# An antibody against the charged helices of a CsbD family protein

A helical surface rich in glutamate, lysine and arginine poses an awkward problem for recognition. Its charges are already well solvated, so a binder must replace the water it displaces with suitable partners while fitting the nonpolar patches between them. Here that surface belonged to a CsbD family protein from *Kribbella flavida*, and the binder was an antibody Fv.

Target sequence: MGSWGDRRKERKLIEAIEEAGSQKQKWEGAQKAAREAHGLPGRMTAIKGAADGINRAGRAEKAATKKLEKFYRKQAEKDR

Starting Fv: VH: QVQLKESGPGLVQPSQTLSLTCTVSGFSLRVRGINWVRQATGRGLEWMGGVWLRDRTTYNSALKSRLTITRDTSKSQVFLKMHSLQSEDTATYYCARSEALYFPRDNYLDAWGQGTTVTVSS VL: DIQMTQSPASLSASLGETVTIECRASEDISNYLAWYQQKPGKSPQLLIYNADNLATGVPSRFSGSGSGTQYSLKINSLQSEDVASYFCQHTYSYPLTFGGGTKLELK

Folding the sequences together gives this model.
């Protein structure tokens, strides 16, 4: 499937998706923990900060996924 | 056009192994996960498990001991193998595409196959 | 495992009515909830994702709402093609469990 450079590009996109997904899951866990930490100072700031992290990671995941889809679509066209 | 189609035997005997194939088109298995969901007549939907990026799999704990999901991305196929069938396994089996690659959030099922009915004779 | 409880199990309504179907999760699922429609004899189809986002091609008479553990699907101005079973599903953690379903029929 393609050149060595193509395999490296594929690997980097997959790693970016996995990293973004992992970060999203970590922020979602942090948000849940903050929501359950009733009465602690800074609770609402932590909830909001986690929401911002979720959104950034989600955008990164979707962007990398789109690039990987395009990469595979182009590979399928070359194999014709 | 995104399509998923399940195929396999309609009738199996108790204690046998079920083998189903999900064939997809219009998208790449390398970028989308495939989930198996079953529905017994007159009952709810049961998520069975799925396969995602780097062949990562997750299974419903109730089925994990006898369920294996694999794929061949070059053939656009996902396979379900389930051992030790019993009459309770009689159901319509669906494959469905998930939006997310592995992690559960955004892992809603945005495209479904037509389903294949499997009857386990008693 | 997160359990999903739907109510009612069945529902009869007239054309043009507004109906609401409820879904309760056994723990906070942070709006990671989907709704599916299954017409008689057909496979399920995605209606709503992330609690309140309409899937592509879904009529605007469908809407989703809720937060935490309590979620609802609303169908405004019921049409004959809305006769179906409706299922909620959380996508918060594995396993991705479904509610028991609500069968909607016309009076």
């Amino acid at each position: 499937m393609g050149s060595w450079g193509d395999r490296r590009k594929e690997r980097k996109l997959i790693e970016a998706i996995e990293e973004a997904g992992s970060q999203k899951q970590k922020w979602e866990g942090a948000q849940k923990a903050a929501r359950e930490a009733h009465g602690l100072p800074g609770r609402m700031t932590a909830i909001k900060g986690a929401a911002d992290g979720i959104n950034r990671a989600g955008r990164a995941e979707k962007a990398a996924t789109k690039k990987l889809e395009k990469f595979y679509r182009k590979q399928a066209e070359k194999d014709r | 056009q995104v399509q998923l189609k399940e195929s396999g035997p309609g009738l199996v005997q108790p204690s046998q192994t079920l083998s189903l194939t999900c064939t997809v088109s219009g998208f790449s298995l390398r970028v989308r996960g495939i989930n198996w969901v079953r529905q017994a007549t007159g009952r709810g939907l049961e998520w069975m498990g799925g396969v995602w990026l780097r062949d990562r799999t997750t299974y419903n704990s109730a089925l994990k001991s006898r369920l294996t999901i694999t794929r061949d991305t070059s053939k656009s196929q996902v396979f379900l193998k389930m051992h030790s069938l019993q009459s309770e396994d009689t159901a319509t089996y669906y494959c469905a595409r998930s939006e997310a690659l592995y992690f559960p959030r955004d892992n809603y099922l945005d495209a479904w196959g037509q389903g294949t009915t499997v009857t386990v004779s008693s | 495992d997160i359990q999903m409880t739907q109510s009612p199990a069945s529902l009869s309504a007239s054309l043009g009515e507004t109906v609401t179907i409820e879904c309760r999760a056994s723990e906070d699922i942070s709006n990671y909830l989907a709704w599916y429609q299954q017409k008689p004899g057909k496979s399920p189809q995605l209606l709503i994702y992330n609690a309140d986002n309409l899937a592509t091609g879904v009529p605007s008479r469908f809407s989703g709402s809720g937060s935490g553990t309590q979620y609802s699907l609303k169908i405004n101005s019921l049409q004959s093609e809305d006769v179906a079973s409706y299922f909620c599903q959380h996508t918060y953690s594995y396993p991705l469990t479904f509610g028991g379903g609500t069968k909607l029929e016309l009076k």

All structures were predictions, and every effect on binding was computed from them rather than measured. Numbering runs sequentially along each chain, not by an antibody scheme. Antibody residues are labeled heavy or light, and unlabeled residues belong to the target. Each step was made on, and compared with, the best design so far, called the current lead.

## Heavy CDR3 and CDR1

The first step, heavy Asp106Thr, replaced a CDR3 carboxylate that formed a salt bridge with target Lys24. The variant ranked worse and was set aside. No reliable binding arrangement emerged, so its contacts could not be examined. Threonine cannot supply a negative charge, and losing the ion pair was a plausible cause.

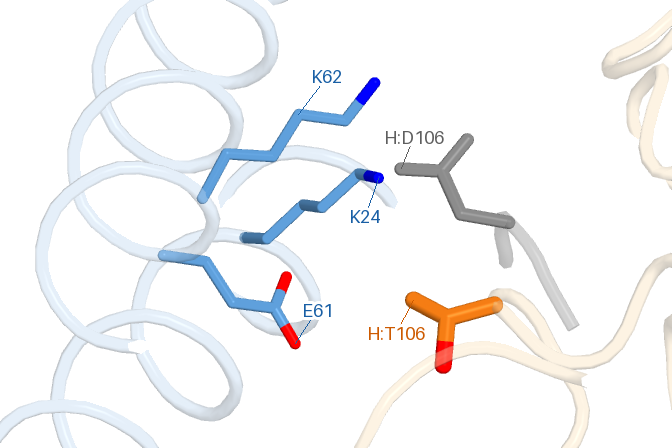
Heavy Asp106Thr near target Lys24, Glu61 and Lys62, with the old side chain gray, the new one orange and target residues blue. Only one of the repeated predictions is pictured each time, with dashes for its possible hydrogen bonds; a bond that most other predictions lack is treated as absent in the text.

Heavy Ser28Phe enlarged a CDR1 residue that only grazed target Tyr72. The calculation favored it, and it became the current lead. The phenyl ring lay against Tyr72, Arg73 and Ala76. In this background, it probably helped by covering nonpolar surface beyond the reach of serine.

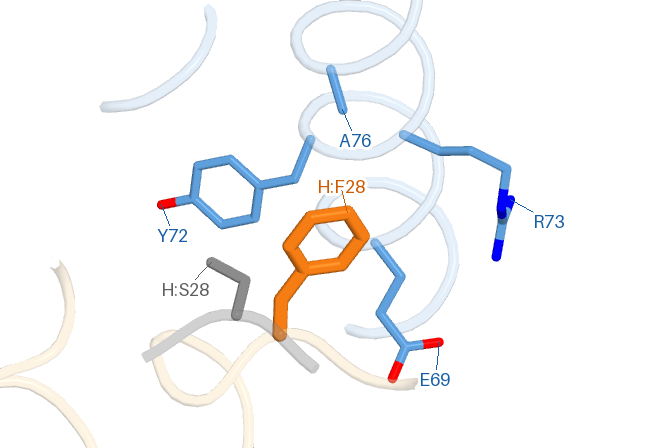
Heavy Ser28Phe beside target Tyr72, Arg73 and Ala76.

The next step combined heavy Val31Ile + heavy Leu101Trp. The valine rested on target Leu68, Glu69 and Tyr72, and the leucine on Ile17, Glu18 and Glu61. This pair ranked worse and was dropped. Heavy Ile31 kept the same neighbors, while heavy Trp101 touched Glu18 and Gly21 but left Ile17 and Glu61. Either enlargement could have spoiled the fit, and their effects could not be separated.

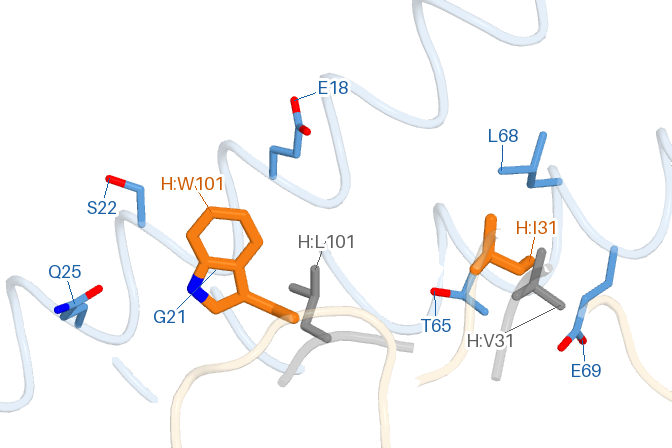
Heavy Val31Ile + heavy Leu101Trp with target Glu18, Gly21, Leu68 and Glu69.

Heavy Val31Tyr put an aromatic ring in place of the same valine, which sat against target Leu68, Glu69 and Tyr72. It was strongly disfavored by the calculation, and the complex could not be modeled with confidence. The likely explanation was steric, since a space that suits valine may have little room for tyrosine. The current lead kept its valine.

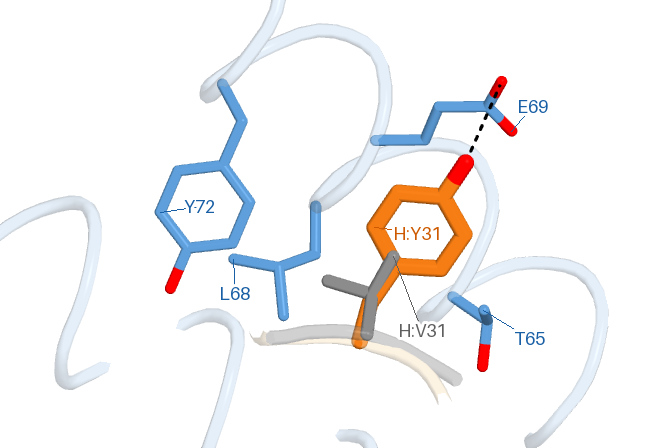
Heavy Val31Tyr among target Thr65, Leu68, Glu69 and Tyr72.

## The light-chain side of the interface

In light Ser30Lys + light Tyr92Trp, the CDR1 serine had donated or accepted a hydrogen bond at target Arg35, whereas the CDR3 tyrosine had no consistent partner in the current lead. The combination ranked far worse, gave no dependable model of the complex and was discarded. A lysine beside Arg35 might have caused repulsion, although this step alone could not assign the blame.

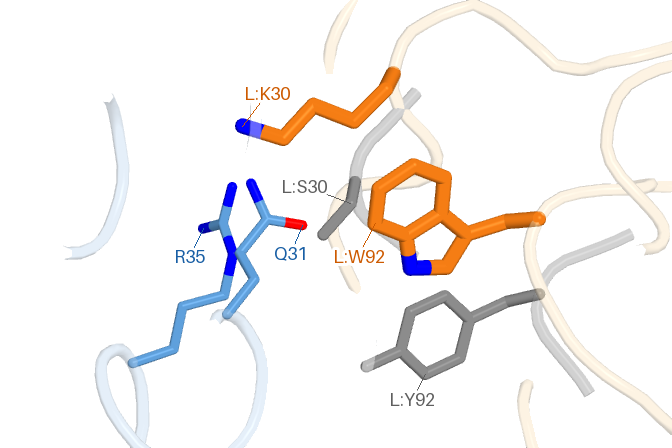
Light Ser30Lys + light Tyr92Trp near target Gln31 and Arg35.

Light Ser30Ile exchanged that hydrogen-bonding neighbor of target Arg35 for a branched hydrocarbon. It ranked better and was carried forward. The isoleucine packed against Gln31, Arg35 and Ile47. Long polar side chains have nonpolar stems, and covering them probably repaid the loss of an exposed hydrogen bond.

Distant contacts changed too. Heavy Phe28 reached Glu69, heavy Val31 reached Thr65, and heavy Glu99 came near the like charge of Glu61. Heavy Arg30 and heavy Val31 left Tyr72, and heavy Arg54 stopped packing against Glu18, so the gain may not have been purely local.

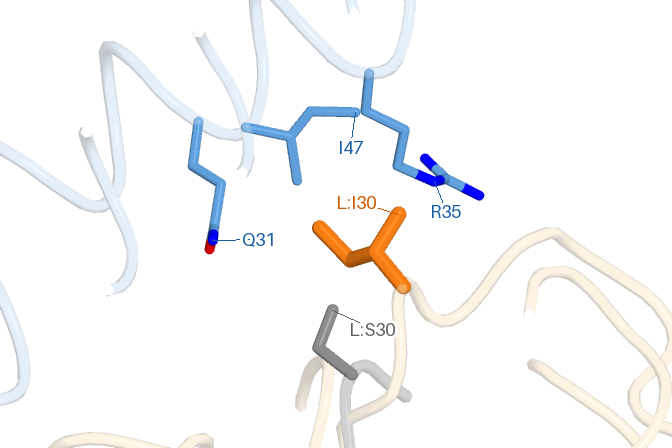
Light Ser30Ile with target Gln31, Arg35 and Ile47.

Heavy Phe103Asn + light Tyr92Trp altered both CDR3 loops. The phenylalanine lay on target Lys24, Glu28 and Ile54, and the tyrosine now touched Arg35. The pair was favored by the calculation and became the current lead. Heavy Asn103 contacted Gln25 and hydrogen-bonded to Glu28, while light Trp92 spread across Glu28 and Lys32.

Elsewhere, heavy Arg30 and heavy Val31 regained Tyr72, and heavy Arg54 met Ile14. The recently acquired contacts with Glu69 and Thr65 disappeared, as did the approach of heavy Glu99 to Glu61. An amide for the carboxylate and an indole for the side-chain stems made chemical sense, but neither mutation could be credited alone. The tryptophan's acceptance here did make light Lys30 the likelier cause of the earlier setback.

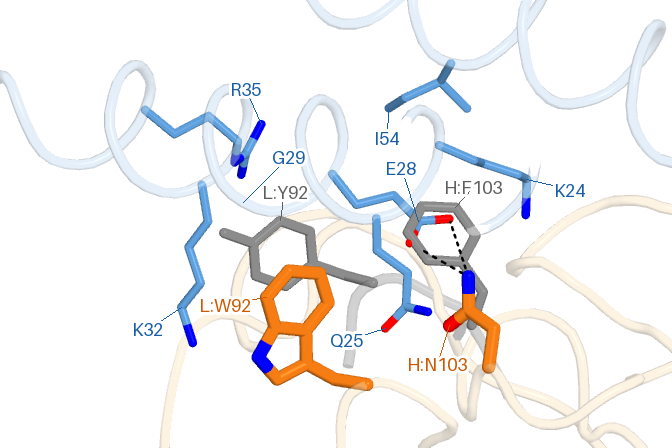
Heavy Phe103Asn + light Tyr92Trp around target Gln25, Glu28, Lys32 and Arg35.

## The CDR1 loops and central helical surface

Heavy Arg30Lys changed a residue that paired with target Glu10 and leaned on Tyr72. The ranking was essentially unchanged, so the current lead stood. Lysine preserved both interactions, suggesting that neither required the guanidinium group.

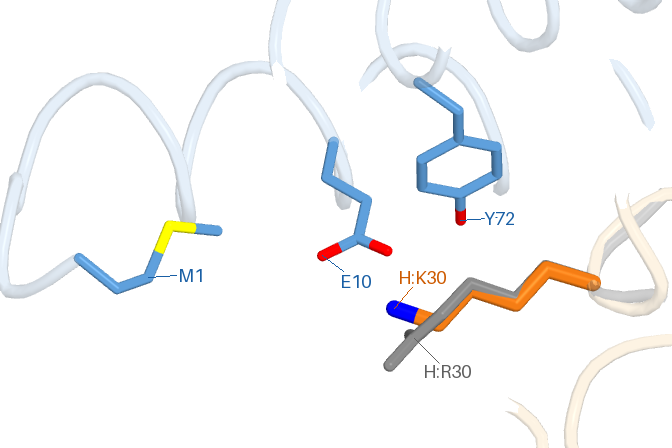
Heavy Arg30Lys near target Glu10 and Tyr72.

Heavy Phe28Asp removed the ring that now covered target Tyr72 and Arg73. The calculation showed no clear preference, and phenylalanine was retained. Aspartate only brushed Tyr72, so the contacts did not explain the tie. The ring's earlier advantage may have depended on the rest of the interface, which had since changed.

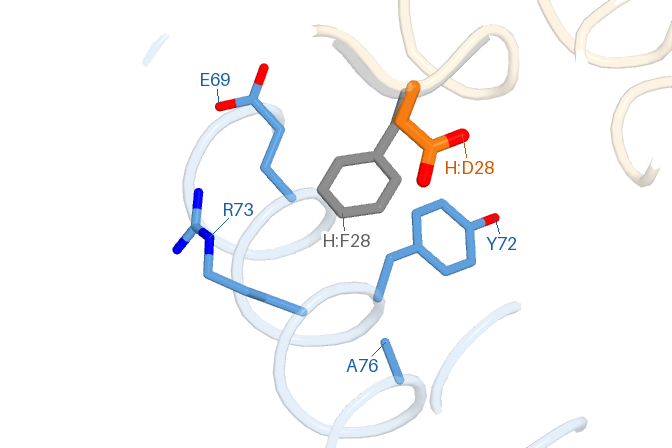
Heavy Phe28Asp beside target Tyr72, Arg73 and Ala76.

Heavy Leu101Arg introduced a charge where leucine touched target Ile17 and Glu61. It ranked about level with the current lead and was not adopted. Arginine kept those neighbors, added Gly21 and hydrogen-bonded to Gln25. Heavy Leu53 also reached Ile17, but heavy Arg32 lost its salt bridge with Glu69. These gains and losses may have canceled.

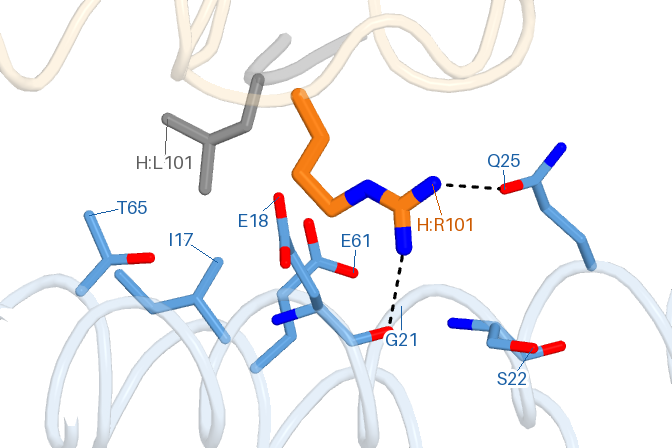
Heavy Leu101Arg with target Ile17, Gly21, Gln25 and Glu61.

Light Asp28Gln neutralized a CDR1 residue that had a salt bridge with target Arg35 and a backbone hydrogen bond to Lys32. It was neither favored nor disfavored, and aspartate stayed. Glutamine kept the backbone bond and packed against Lys32. That packing may have compensated, or the ion pair may have been worth little in competition with water.

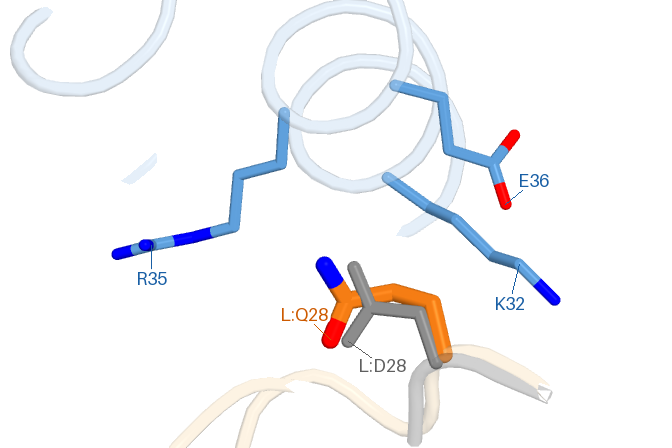
Light Asp28Gln near target Lys32, Arg35 and Glu36.

Heavy Arg30Gln + light Tyr32Phe replaced the arginine that engaged target Glu10 and Tyr72, along with a tyrosine in marginal contact with Glu28 and Ile54. Again the ranking hardly moved, and the current lead remained. Heavy Gln30 kept Tyr72 but lost the salt bridge, light Phe32 rested on Glu28, and heavy Arg105 gained a hydrogen bond to Gln25. The Glu10 bridge thus appeared dispensable, at least alongside these other changes.

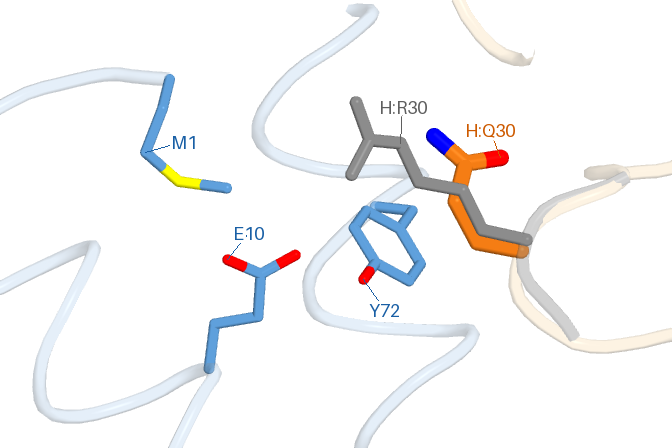
Heavy Arg30Gln near target Glu10 and Tyr72.

## Heavy CDR2 and the surrounding loops

Heavy Arg54Tyr changed a CDR2 residue that lay along target Ile14 and Glu18 and formed a salt bridge with the latter. The calculation disfavored the mutation, and it was rejected. Tyrosine touched both residues but could not form the ion pair. Because the packing partners survived, the missing charge was the most likely cause.

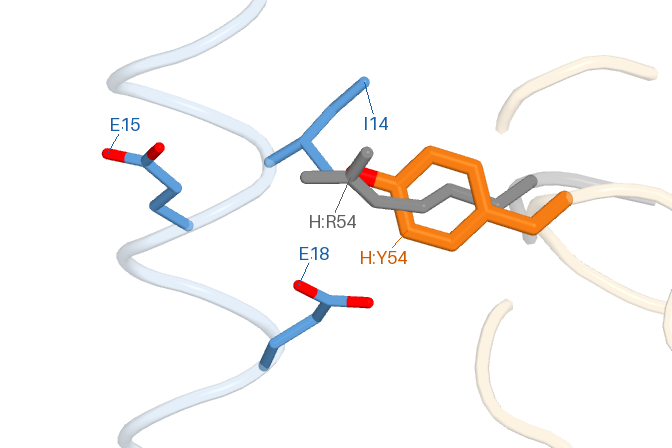
Heavy Arg54Tyr with target Ile14, Glu15 and Glu18.

Light Ile30Leu moved the branch point of a side chain now seated on target Gln31, Lys32 and Arg35. The two isomers ranked much alike, and isoleucine was kept. Leucine had the same partners. Elsewhere, heavy Phe28 reached Ala76, heavy Leu53 reached Ile17 and heavy Arg56 paired with Glu18, without net benefit. The light-chain position seemed to need an aliphatic group more than one exact shape.

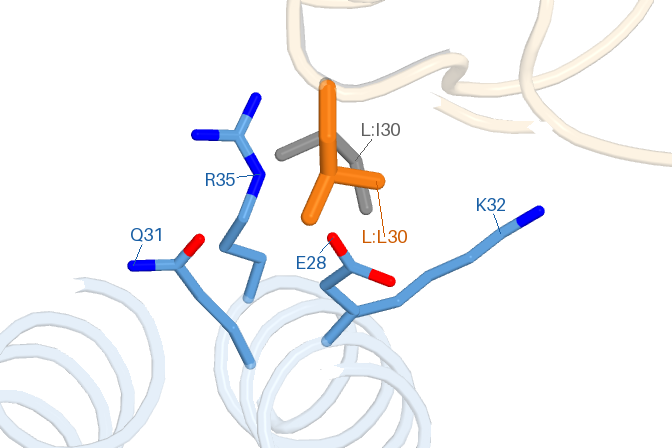
Light Ile30Leu against target Gln31, Lys32 and Arg35.

Heavy Arg30Lys + heavy Leu53Tyr revisited the partner of target Glu10 and Tyr72 while enlarging a leucine that touched Ile14. The variant ranked worse and was not pursued. Lysine again preserved its contacts. Tyrosine packed against Ile14 and Glu18 and hydrogen-bonded to Glu18, but heavy Arg54 lost Ile14. Since the lysine alone had been neutral, the tyrosine was probably responsible, perhaps by crowding that neighboring arginine.

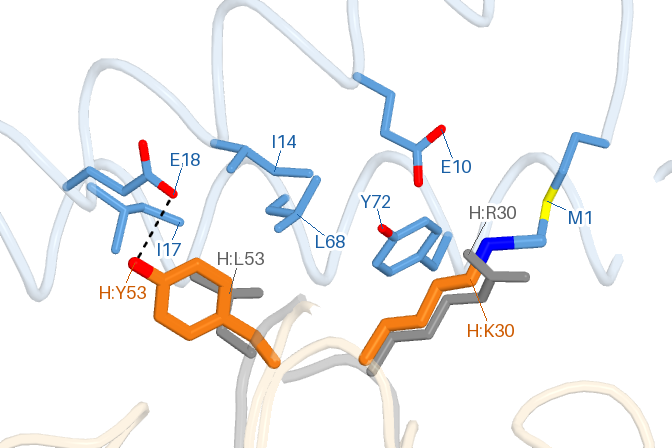
Heavy Arg30Lys + heavy Leu53Tyr near target Glu10, Ile14, Glu18 and Tyr72.

Heavy Val31Arg + heavy Asp106Trp replaced the valine on target Leu68, Glu69 and Tyr72 and the aspartate that paired with Lys24 while lying near the like-charged Glu61. This step was heavily disfavored and was abandoned. The antibody shifted on the target, with heavy Arg31 touching only Tyr72 and heavy Trp106 packing against and hydrogen-bonding to Glu61. Heavy Phe28 lost Tyr72 and Arg73, and heavy Arg30 lost Tyr72.

New salt bridges from heavy Arg54 to Glu15 and heavy Arg56 to Glu18 did not compensate, nor did a hydrogen bond from heavy Arg105 to the Gly21 backbone. Both mutated positions had been sensitive before, so either could have driven the loss.

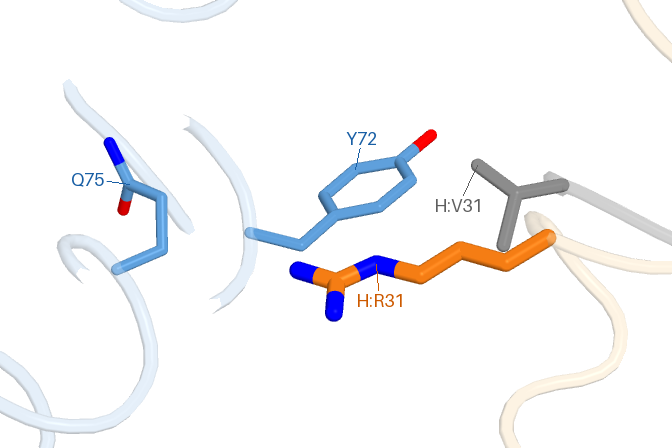
Heavy Val31Arg near target Tyr72 and Gln75, with the old binder superimposed on the new pose.

Light Tyr32Arg placed a cation where tyrosine only skimmed target Glu28 and Ile54. The calculation was indifferent, leaving the current lead in place. Arginine did form a salt bridge with Glu28. That carboxylate already had heavy Arg105 and heavy Asn103 as partners, so another may have offered little.

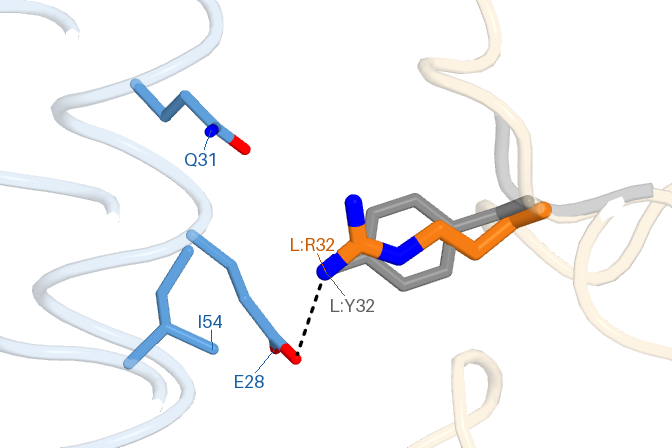
Light Tyr32Arg near target Glu28, Gln31 and Ile54.

Heavy Leu53Ile + heavy Leu101Ser altered one leucine on target Ile14 and another on Ile17 and Glu61. The pair ranked about the same and was not taken up. Heavy Ile53 moved to Ile17, and heavy Ser101 hydrogen-bonded to Glu61. Heavy Phe28 gained Ala76, while heavy Arg32 lost its bridge to Glu69. The isoleucine may have covered surface that the smaller serine vacated.

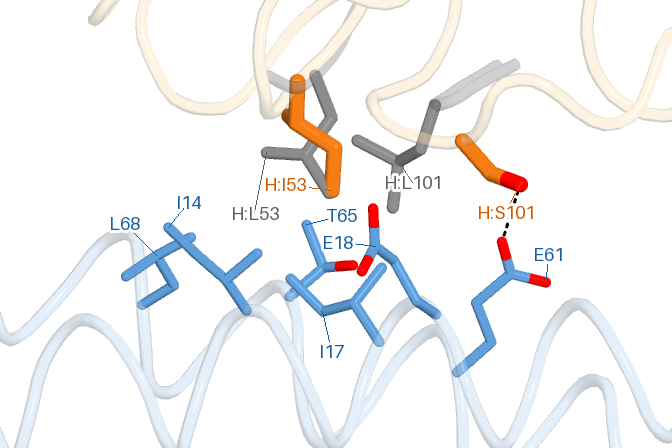
Heavy Leu53Ile + heavy Leu101Ser with target Ile14, Ile17 and Glu61.

## The whole interface

The best design overall carried heavy Ser28Phe + heavy Phe103Asn + light Ser30Ile + light Tyr92Trp. It ranked far better than the starting antibody, and its interface was predicted with confidence.

Final Fv: VH: QVQLKESGPGLVQPSQTLSLTCTVSGFFLRVRGINWVRQATGRGLEWMGGVWLRDRTTYNSALKSRLTITRDTSKSQVFLKMHSLQSEDTATYYCARSEALYNPRDNYLDAWGQGTTVTVSS VL: DIQMTQSPASLSASLGETVTIECRASEDIINYLAWYQQKPGKSPQLLIYNADNLATGVPSRFSGSGSGTQYSLKINSLQSEDVASYFCQHTWSYPLTFGGGTKLELK

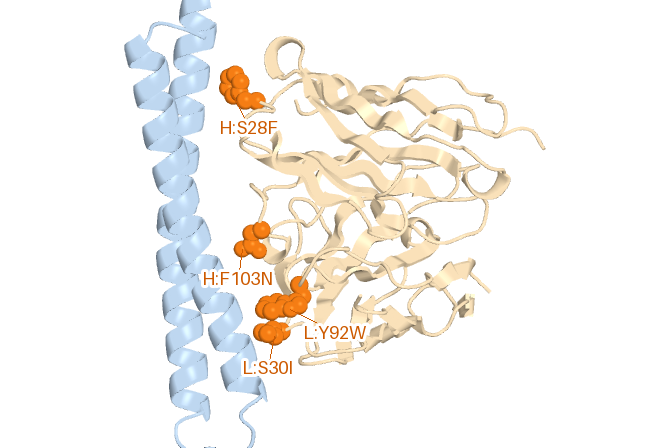
The final complex, with the target pale blue, the antibody pale orange and side chains that differ from the start as orange spheres.

The predictions favored a compact valine at heavy 31 against target Leu68, Glu69 and Tyr72, an aspartate at heavy 106 opposite Lys24, and an arginine at heavy 54 opposite Glu18. On the light side, they favored isoleucine or leucine at position 30 over the stems of Gln31, Lys32 and Arg35. Heavy Asn103 and light Trp92 were favored as a pair around Glu28. Heavy Arg105 and heavy Arg32 bridged to Glu28 and Glu69 in the final model, though neither was mutated.

Heavy Phe28 helped early but later proved replaceable. Heavy 30 and 101 and light 28 and 32 also accepted changes in charge without a clear predicted cost.

The calculations argued against enlarging heavy 31 or removing the charges at heavy 54 and 106. Less certainly, they argued against large aromatics at heavy 53 and 101 and lysine at light 30. Extra salt bridges did not by themselves improve predicted binding. On this charged surface, the predictions favored keeping a few well-placed ion pairs and fitting nonpolar side chains closely over the carbon-rich surface between them.